Sequence edits to an antibody Fv modelled against receptor-like protein kinase 2

The target is receptor-like protein kinase 2, possibly a single domain of it, and its residues carry no prefix: MAAGNVYSFGVILLELLTGKPAVTDGMELVKWVLSNPTNQDYILDFNVSRTSEAIRNHMLAILNIALVCVSTSPEARPTMKSVLEMLLNTR

The starting Fv has heavy (H:) and light (L:) chains, each numbered sequentially: VH: QVQLQQSGPELVRPGVSVKISCKGSGYDFTDDYMHWVKQSHAESLEWIGVIYVGNGNTNYNQKFKDKATMTVDISSSTAYLELARLTSEDSAIYYCARAVNVLYNLHYWGQGTLVTVSS VL: DIVMTQTPKFLLVSAGDKVTITCKASQSVGGGVTWYQQKPGQSPKLLIYYKSLQFTGVPDRFTGSGYGTDFTFTISTVQAEDLAVYFCQQYNNGHVTFGGGTKVEIK

Structure prediction before any mutation:
């Protein structure tokens, strides 16, 4: 019953990683992240400058999970079960 | 459903340029990434680069930066790969491939365009 | 560039055998490995992404695992239709590289 919510869960993960709301001034957060690879690097560089290699790797894993969840094609999105398994295995 | 239809085979002489097309259908062309991949033989895949269709931003493999130019025409839902100053080393099959996320998972592939550079 | 070392280069197997293909990355790519199948005369087809996620419609016999530098692709019970070249692919820092491919033939 939660399979249709994978995209929304991905948006929540992106909000947590970036500190940005899902929509700002008519721009969807997902579109901002996708429009320029530098925006993704900014997310990682901000967190890396303050953290250990282990924490950076966890942040990268969570970012990658979020990015698959917000795939533009629904058929390329994982199931919610797969997402939870991926989150448990980021350690 | 999702289709990437590439232009037909090219037989060209050394030193000229070729422009390969890749028309996307069955999806929203503007929010995805289009990649180009070279296959010189059965066990040799090389990534040429990616273009984000919505704004034209590109990222090239440095090996191909002086060889390849990627562009898009949003109005015709068509991506293009131009290969300059062709040599026999450029003879290959060239694929367009659509990624639906930024992890560059190449979900959908065109049928390939054979480029043959004859001497 | 991150080099993807794919082994073996060639496998000749019988239907029903387990096939195991390995890719090693020259530096960590986290879970960022994808596996493709290319049957004779066809374009590559995505089977497994983000180390272990099956793309829609991919049979359960195709699985992937790994993290960091060492990745494994498995066909649990190979079938005649699985004759193909298999490629691993990595993504890291805006760059894509492919493994050298593994040709799987069925005797």
């Amino acid at each position: 019953m939660a399979a249709g919510n994978v995209y929304s869960f991905g948006v929540i993960l992106l909000e947590l990683l970036t500190g940005k709301p899902a929509v700002t001034d008519g721009m969807e957060l997902v579109k901002w992240v996708l429009s320029n690879p530098t925006n993704q690097d900014y997310i990682l560089d901000f967190n890396v400058s303050r953290t250990s290699e282990a924490i950076r790797n966890h942040m990268l894993a969570i970012l990658n999970i979020a990015l698959v969840c917000v795939s533009t094609s629904p058929e390329a999105r994982p199931t919610m079960k797969s997402v939870l398994e991926m989150l448990l295995n980021t350690r | 459903q999702v289709q990437l239809q590439q232009s037909g085979p090219e037989l060209v002489r050394p030193g000229v340029s070729v422009k390969i097309s890749c028309k996307g259908s069955g999806y929203d062309f503007t929010d995805d990434y289009m990649h180009w991949v070279k296959q010189s033989h059965a066990e040799s895949l090389e990534w040429i680069g990616v273009i984000y269709v919505g704004n034209g931003n590109t990222n090239y493999n440095q090996k191909f930066k002086d060889k390849a130019t990627m562009t898009v025409d949003i109005s015709s839902s068509t991506a293009y790969l131009e290969l300059a100053r062709l040599t026999s080393e450029d003879s290959a099959i060239y694929y367009c491939a659509r990624a639906v996320n930024v992890l560059y998972n190449l979900h959908y592939w065109g049928q390939g365009t054979l480029v043959t550079v004859s001497s | 560039d991150i080099v993807m070392t794919q082994t073996p280069k060639f496998l000749l197997v019988s239907a029903g055998d387990k096939v195991t293909i390995t890719c090693k990355a020259s530096q960590s790519v986290g879970g960022g490995v994808t596996w493709y199948q290319q049957k004779p005369g066809q374009s590559p087809k995505l089977l497994i992404y983000y180390k272990s996620l099956q793309f829609t419609g991919v049979p359960d016999r195709f699985t992937g695992s790994g993290y960091g530098t060492d990745f494994t692709f498995t066909i649990s019970t190979v079938q005649a239709e699985d004759l193909a070249v298999y490629f691993c692919q990595q993504y890291n820092n805006g760059h894509v590289t492919f493994g050298g491919g593994t040709k799987v033939e069925i005797k």

All structures and binding changes described here come from computation, not from laboratory measurement.

The first variant is H:V100S/L:G32I. H:Val100 packs against Ser71 and Ser73 and shares a backbone hydrogen bond with Thr72, while L:Gly32 has no steady contact. The edits are predicted to loosen the binder's hold relative to the starting design. No reliable pose emerges, so contacts cannot explain the loss.

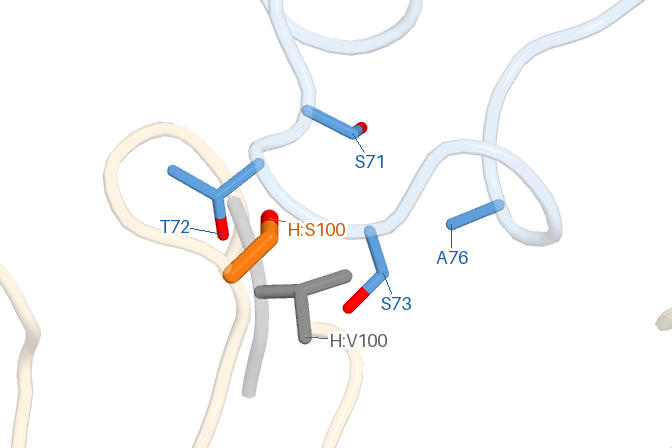
H:V100S near Ser71, Thr72 and Ser73, with the old side chain gray, the new one orange and target residues blue. Only one of the repeated predictions is pictured each time, with dashes for its possible hydrogen bonds; a bond that most other predictions lack is treated as absent in the text.

H:V102G/L:G32I repeats the light-chain edit and removes a CDR-H3 side chain that rests on Leu34 and Leu67. Predicted affinity holds steady, and the starting design is retained. The pose shifts: H:Gly102 forms a backbone hydrogen bond with Leu67 and L:Ile32 meets Asn64, but H:Asp32 and H:Val100 lose bonds to Thr72. Gains and losses may cancel.

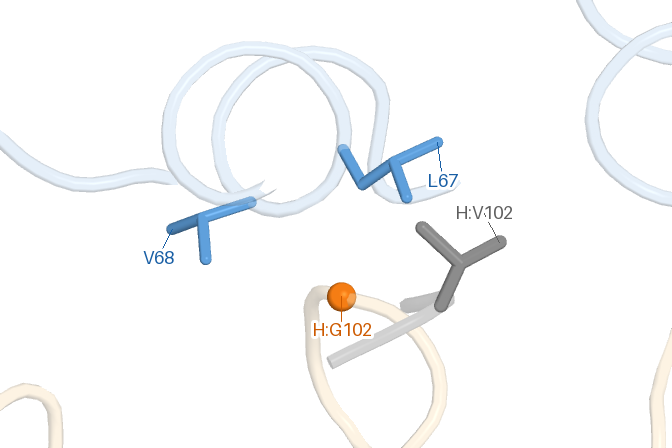
H:V102G near Leu67 and Val68, with the old binder laid onto the new pose.

H:Y52K/L:L53D replaces H:Tyr52, which lies against Leu34 and Ser35, and L:Leu53, which touches Met86. Modelled binding strength seems lower than for the starting design. The complex is not confidently placed, though charges would plausibly suit these nonpolar contacts poorly.

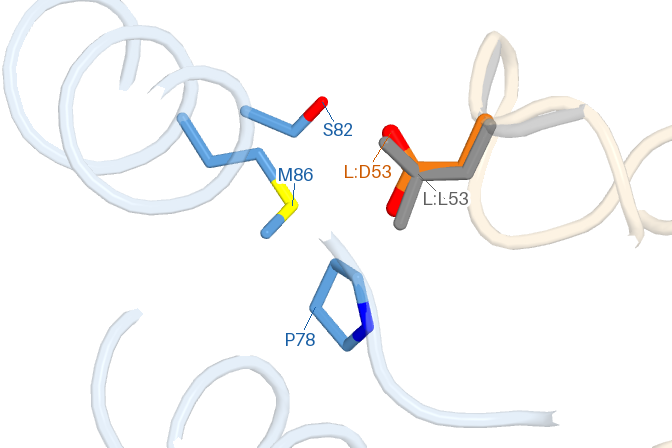
L:L53D near Pro78, Ser82 and Met86, with the variant laid onto the earlier pose.

H:N55R/H:V102G alters H:Asn55, hydrogen-bonded to the Ser35 backbone, and again removes the valine on Leu34 and Leu67. The binder is predicted to bind more loosely, and its pose is uncertain. Since the glycine was tolerated earlier, suspicion falls on the long arginine, although the accompanying edits differ.

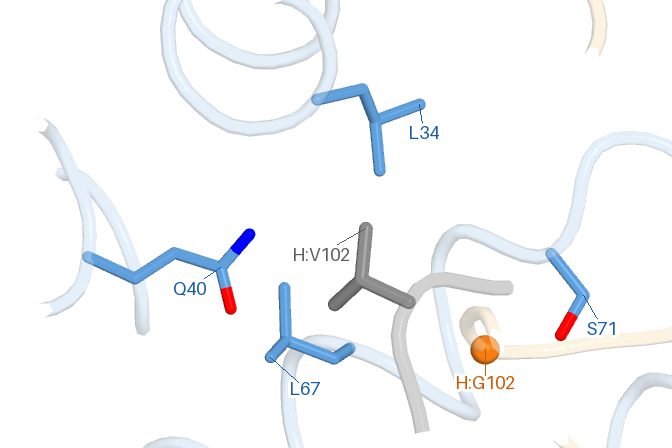
H:V102G near Leu34, Gln40 and Leu67, with the variant laid onto the earlier pose.

H:V102I/L:Y50R enlarges the same valine and replaces L:Tyr50, which packs against Asn64 and Met86. Interaction with the target is predicted to be disfavoured. Without a dependable pose, crowding by isoleucine cannot be distinguished from loss of the aromatic ring.

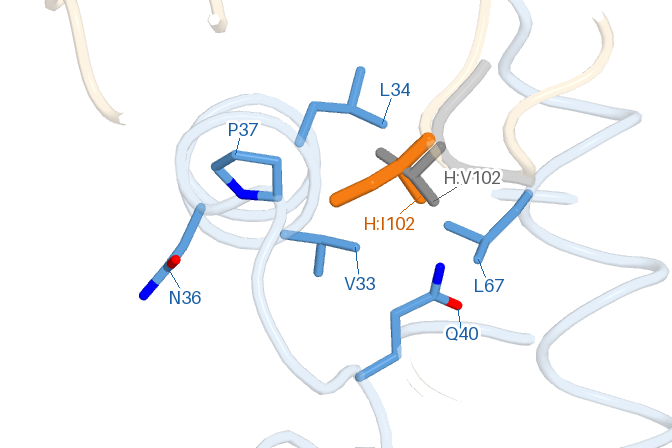
H:V102I near Leu34, Pro37 and Leu67.

H:L103T/H:Y108H changes H:Leu103, seated on Asn64 and Leu67, and H:Tyr108, hydrogen-bonded to Glu75. The modelled hold becomes looser. No trustworthy pose results, but the shorter side chains may fall short of these partners.

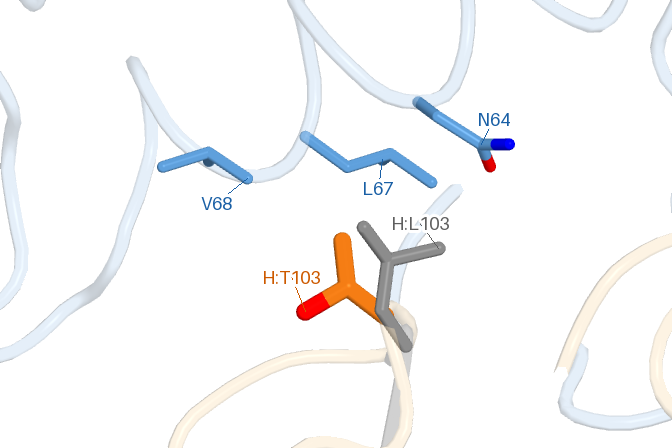
H:L103T near Asn64, Leu67 and Val68.

In H:D31Y/L:Y49D, the original H:Asp31 only grazes Lys31 and Thr72, whereas the framework residue L:Tyr49 covers Val68 and hydrogen-bonds to the Ala76 backbone. Predicted affinity declines, and the pose is unresolved. Aspartate would be a poor cover for nonpolar Val68.

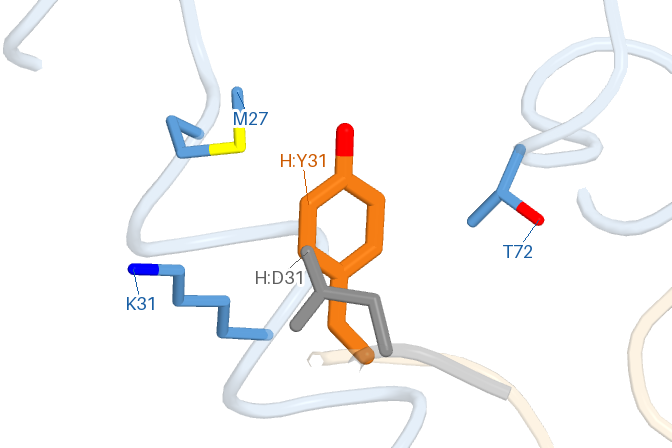
H:D31Y near Met27, Lys31 and Thr72.

H:D31E/L:Y49V revisits those two residues and their contacts. Computed binding strength seems lower than for the starting design, again without a clear pose. Because glutamate is a conservative replacement, the tyrosine's lost reach and hydroxyl are the likelier cause, though neither edit is isolated.

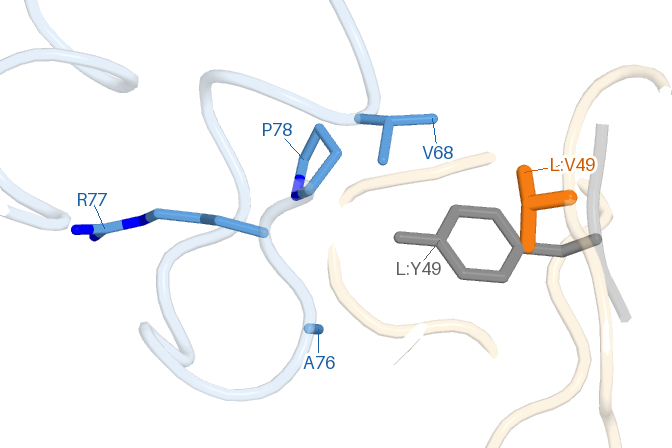
L:Y49V near Val68, Ala76 and Pro78.

H:Y104G/L:G32I removes a CDR-H3 ring that only brushes Pro37 and enlarges the noncontacting CDR-L1 glycine. The binder is predicted to bind far more tightly, making this the best design so far. H:Gly104 has no steady contact, and L:Ile32 packs against Asn64. H:Val102 moves from Leu34 to Pro37, H:Asn101 packs on Ser71, and H:Val100 adds a backbone bond to Thr72. Glycine may let CDR-H3 settle more closely, but the isoleucine could share the credit.

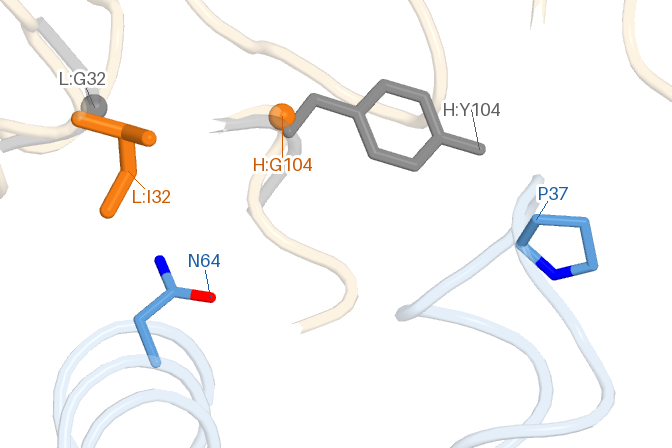
H:Y104G/L:G32I near Pro37 and Asn64.

H:N57W/H:V102F replaces H:Asn57, bonded to the Ser35 backbone, and H:Val102, now on Pro37 and Leu67. Interaction is predicted to be disfavoured relative to the best design so far. H:Trp57 lies on Pro37 and Thr38, and H:Phe102 on Leu34 and Thr72. The Ser35 bond disappears, as do the H:Asp32 bond to Thr72 and light-chain packing on Val68 and Glu75, suggesting that the rings displace their neighbours.

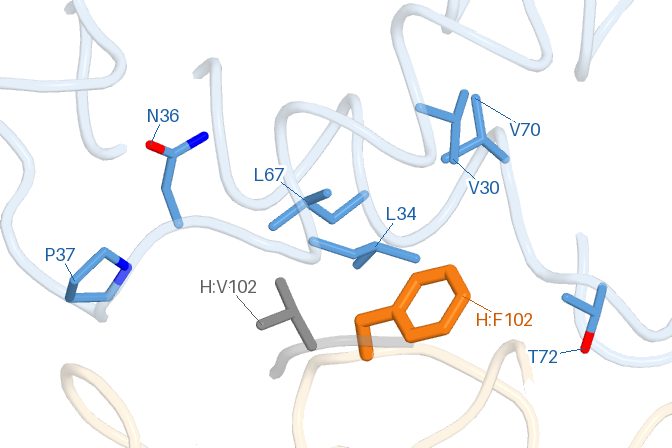
H:V102F near Leu34, Pro37, Leu67 and Thr72.

H:Y52D/L:Y50H changes H:Tyr52, on Leu34 and Ser35, and L:Tyr50, on Asn64, Val68 and Met86. The edits leave the predicted hold looser. H:Asp52 makes no steady contact, L:His50 misses Val68, and H:Tyr33 and H:Asn57 lose their bonds to the target backbone. The CDR-H2 tyrosine may support those bonds.

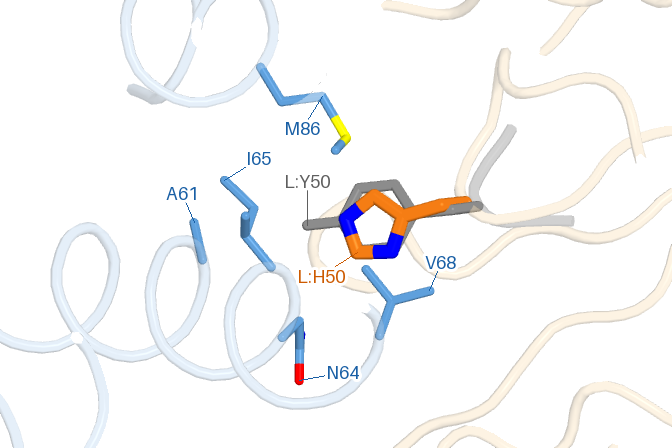
L:Y50H near Asn64, Val68 and Met86.

H:V53P/L:N93R replaces H:Val53, which has no steady contact, and L:Asn93, which skims Thr38, Asn39 and Gln40. Predicted affinity improves, and both edits are carried forward. L:Arg93 forms a salt bridge with Asp41, which may outweigh its closeness to the like-charged Arg56. H:Pro53 stays off the target but could stiffen CDR-H2.

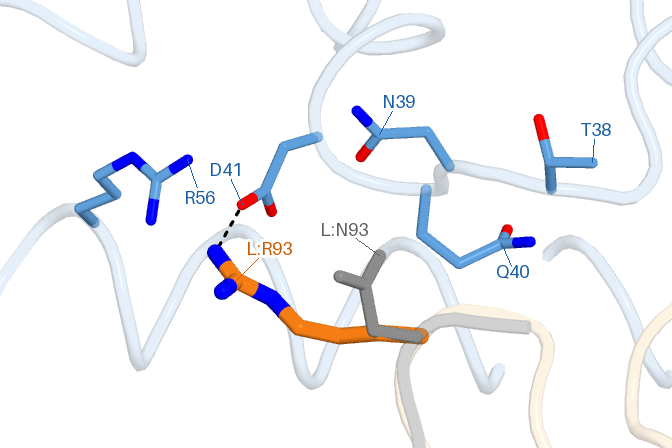
L:N93R near Asn39, Gln40, Asp41 and Arg56.

H:V100S/H:V102G shrinks two valines. H:Val100 bonds to the Thr72 backbone and touches Ser73, while H:Val102 now contacts Leu34, Pro37, Gln40 and Leu67. Modelled binding strength seems level with the best design so far, which is retained. H:Ser100 has an additional backbone bond to Thr72, and H:Gly102 bonds to Gln40. These may offset the lost packing and a lost salt bridge between H:Asp31 and Lys31.

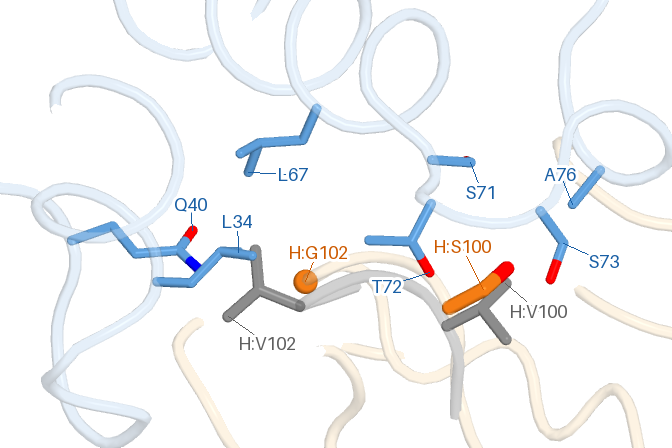
H:V100S/H:V102G near Gln40, Leu67, Thr72 and Ser73.

H:Y52V/H:N57I replaces the tyrosine on Leu34 and Ser35 and the asparagine that bonds to Ser35 and touches Pro37. The binder is expected to bind far more loosely. H:Val52 has no steady contact, and H:Ile57, whose side chain cannot hydrogen-bond, only grazes Ser35 and Asn36. New light-chain contacts apparently fail to compensate.

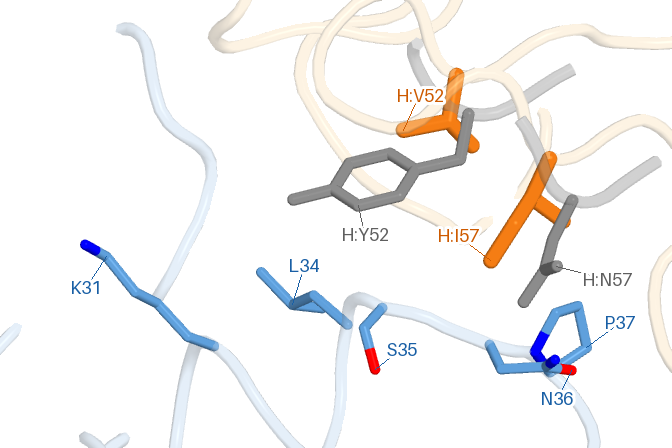
H:Y52V/H:N57I near Leu34, Ser35, Asn36 and Pro37.

H:V100I/H:L103N alters the valine at Thr72 and Ser73 and the leucine on Asn64, Leu67 and Val68. Interaction is predicted to be strongly disfavoured. H:Ile100 touches Ser71, Thr72, Ser73 and Ala76 but lacks the backbone bond, and H:Asn103 scarcely reaches the helix. Broader packing at one site seems not to replace a hydrogen bond and a well-seated leucine.

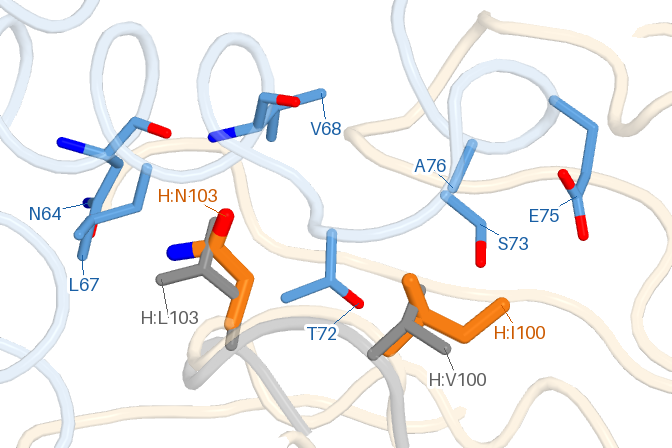
H:V100I/H:L103N near Asn64, Leu67, Val68, Thr72 and Ser73.

H:D28T/H:V100S changes H:Asp28, which has no steady contact, and the valine at Thr72 and Ser73. The predicted hold becomes tighter, and both edits are kept. H:Thr28 stays off the target, while H:Ser100 bonds to Thr72 through its backbone and adds a hydrogen bond to Ser73. H:Val50 and H:Asn59 gain contacts with Pro37, although L:Tyr49 loses its Ala76 bond. A hydroxyl plausibly suits this polar loop, but the same serine brought no gain in its earlier pairings, so context appears to matter.

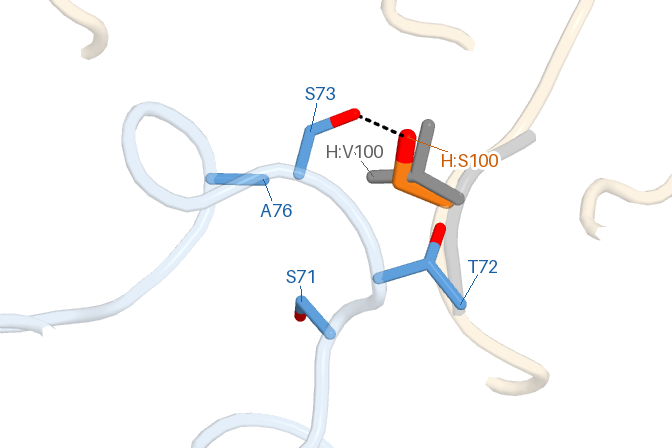
H:V100S near Ser71, Thr72, Ser73 and Ala76.

H:Y52F/H:N55I removes the hydroxyl of the tyrosine on Leu34 and Ser35, and the amide bonded to the Ser35 backbone. Predicted affinity declines sharply. Both new residues merely pack against Ser35, and H:Val50, H:Asn57 and H:Asn59 lose contacts with Pro37. CDR-H2 may need its polar groups to stay aligned.

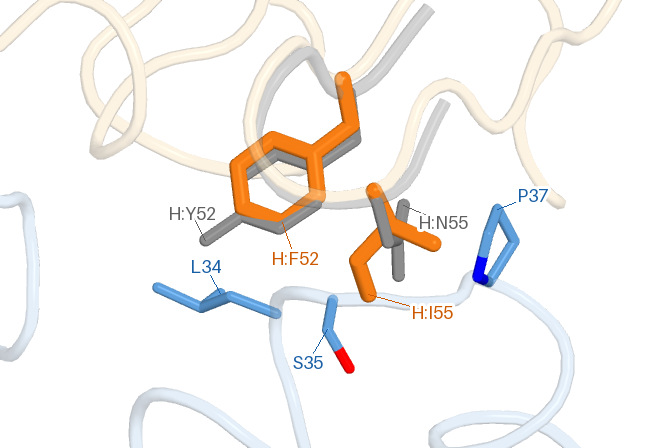
H:Y52F/H:N55I near Leu34, Ser35 and Pro37.

The best design overall carries H:D28T/H:V53P/H:V100S/H:Y104G/L:G32I/L:N93R. It is predicted to bind far better than the starting design, with moderate confidence in the modelled interface: VH: QVQLQQSGPELVRPGVSVKISCKGSGYTFTDDYMHWVKQSHAESLEWIGVIYPGNGNTNYNQKFKDKATMTVDISSSTAYLELARLTSEDSAIYYCARASNVLGNLHYWGQGTLVTVSS VL: DIVMTQTPKFLLVSAGDKVTITCKASQSVGGIVTWYQQKPGQSPKLLIYYKSLQFTGVPDRFTGSGYGTDFTFTISTVQAEDLAVYFCQQYNRGHVTFGGGTKVEIK

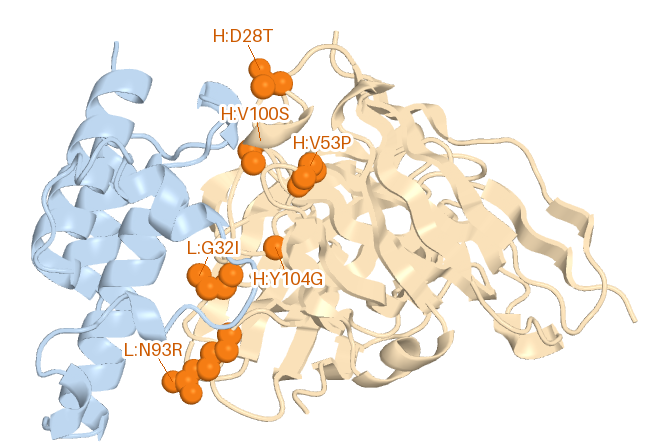
The final complex, with the target pale blue, the binder pale orange and side chains that differ from the start as orange spheres.

The predictions favour a binder that answers the backbone from Leu34 to Pro37 with hydrogen bonds from H:Tyr33, H:Asn55, H:Asn57 and H:Asn59, alongside the ring of H:Tyr52. The loop from Ser71 to Ser73 suits small polar partners such as H:Asp32, H:Ser100 and H:Asn101. The surface formed by Asn64, Leu67, Val68 and Met86 suits nonpolar or aromatic side chains at H:103, L:32, L:49, L:50 and L:53. At the edges, L:Arg93 pairs with Asp41 and H:Tyr108 with Glu75, while glycine at H:104 accompanies the largest predicted gain.

The predictions argue against enlarging H:Val102, making H:Leu103 polar, replacing the tyrosines at H:52, L:49 and L:50, or trading the CDR-H2 asparagines for bulkier residues. Because every variant pairs two edits, these preferences remain inferences for any single position.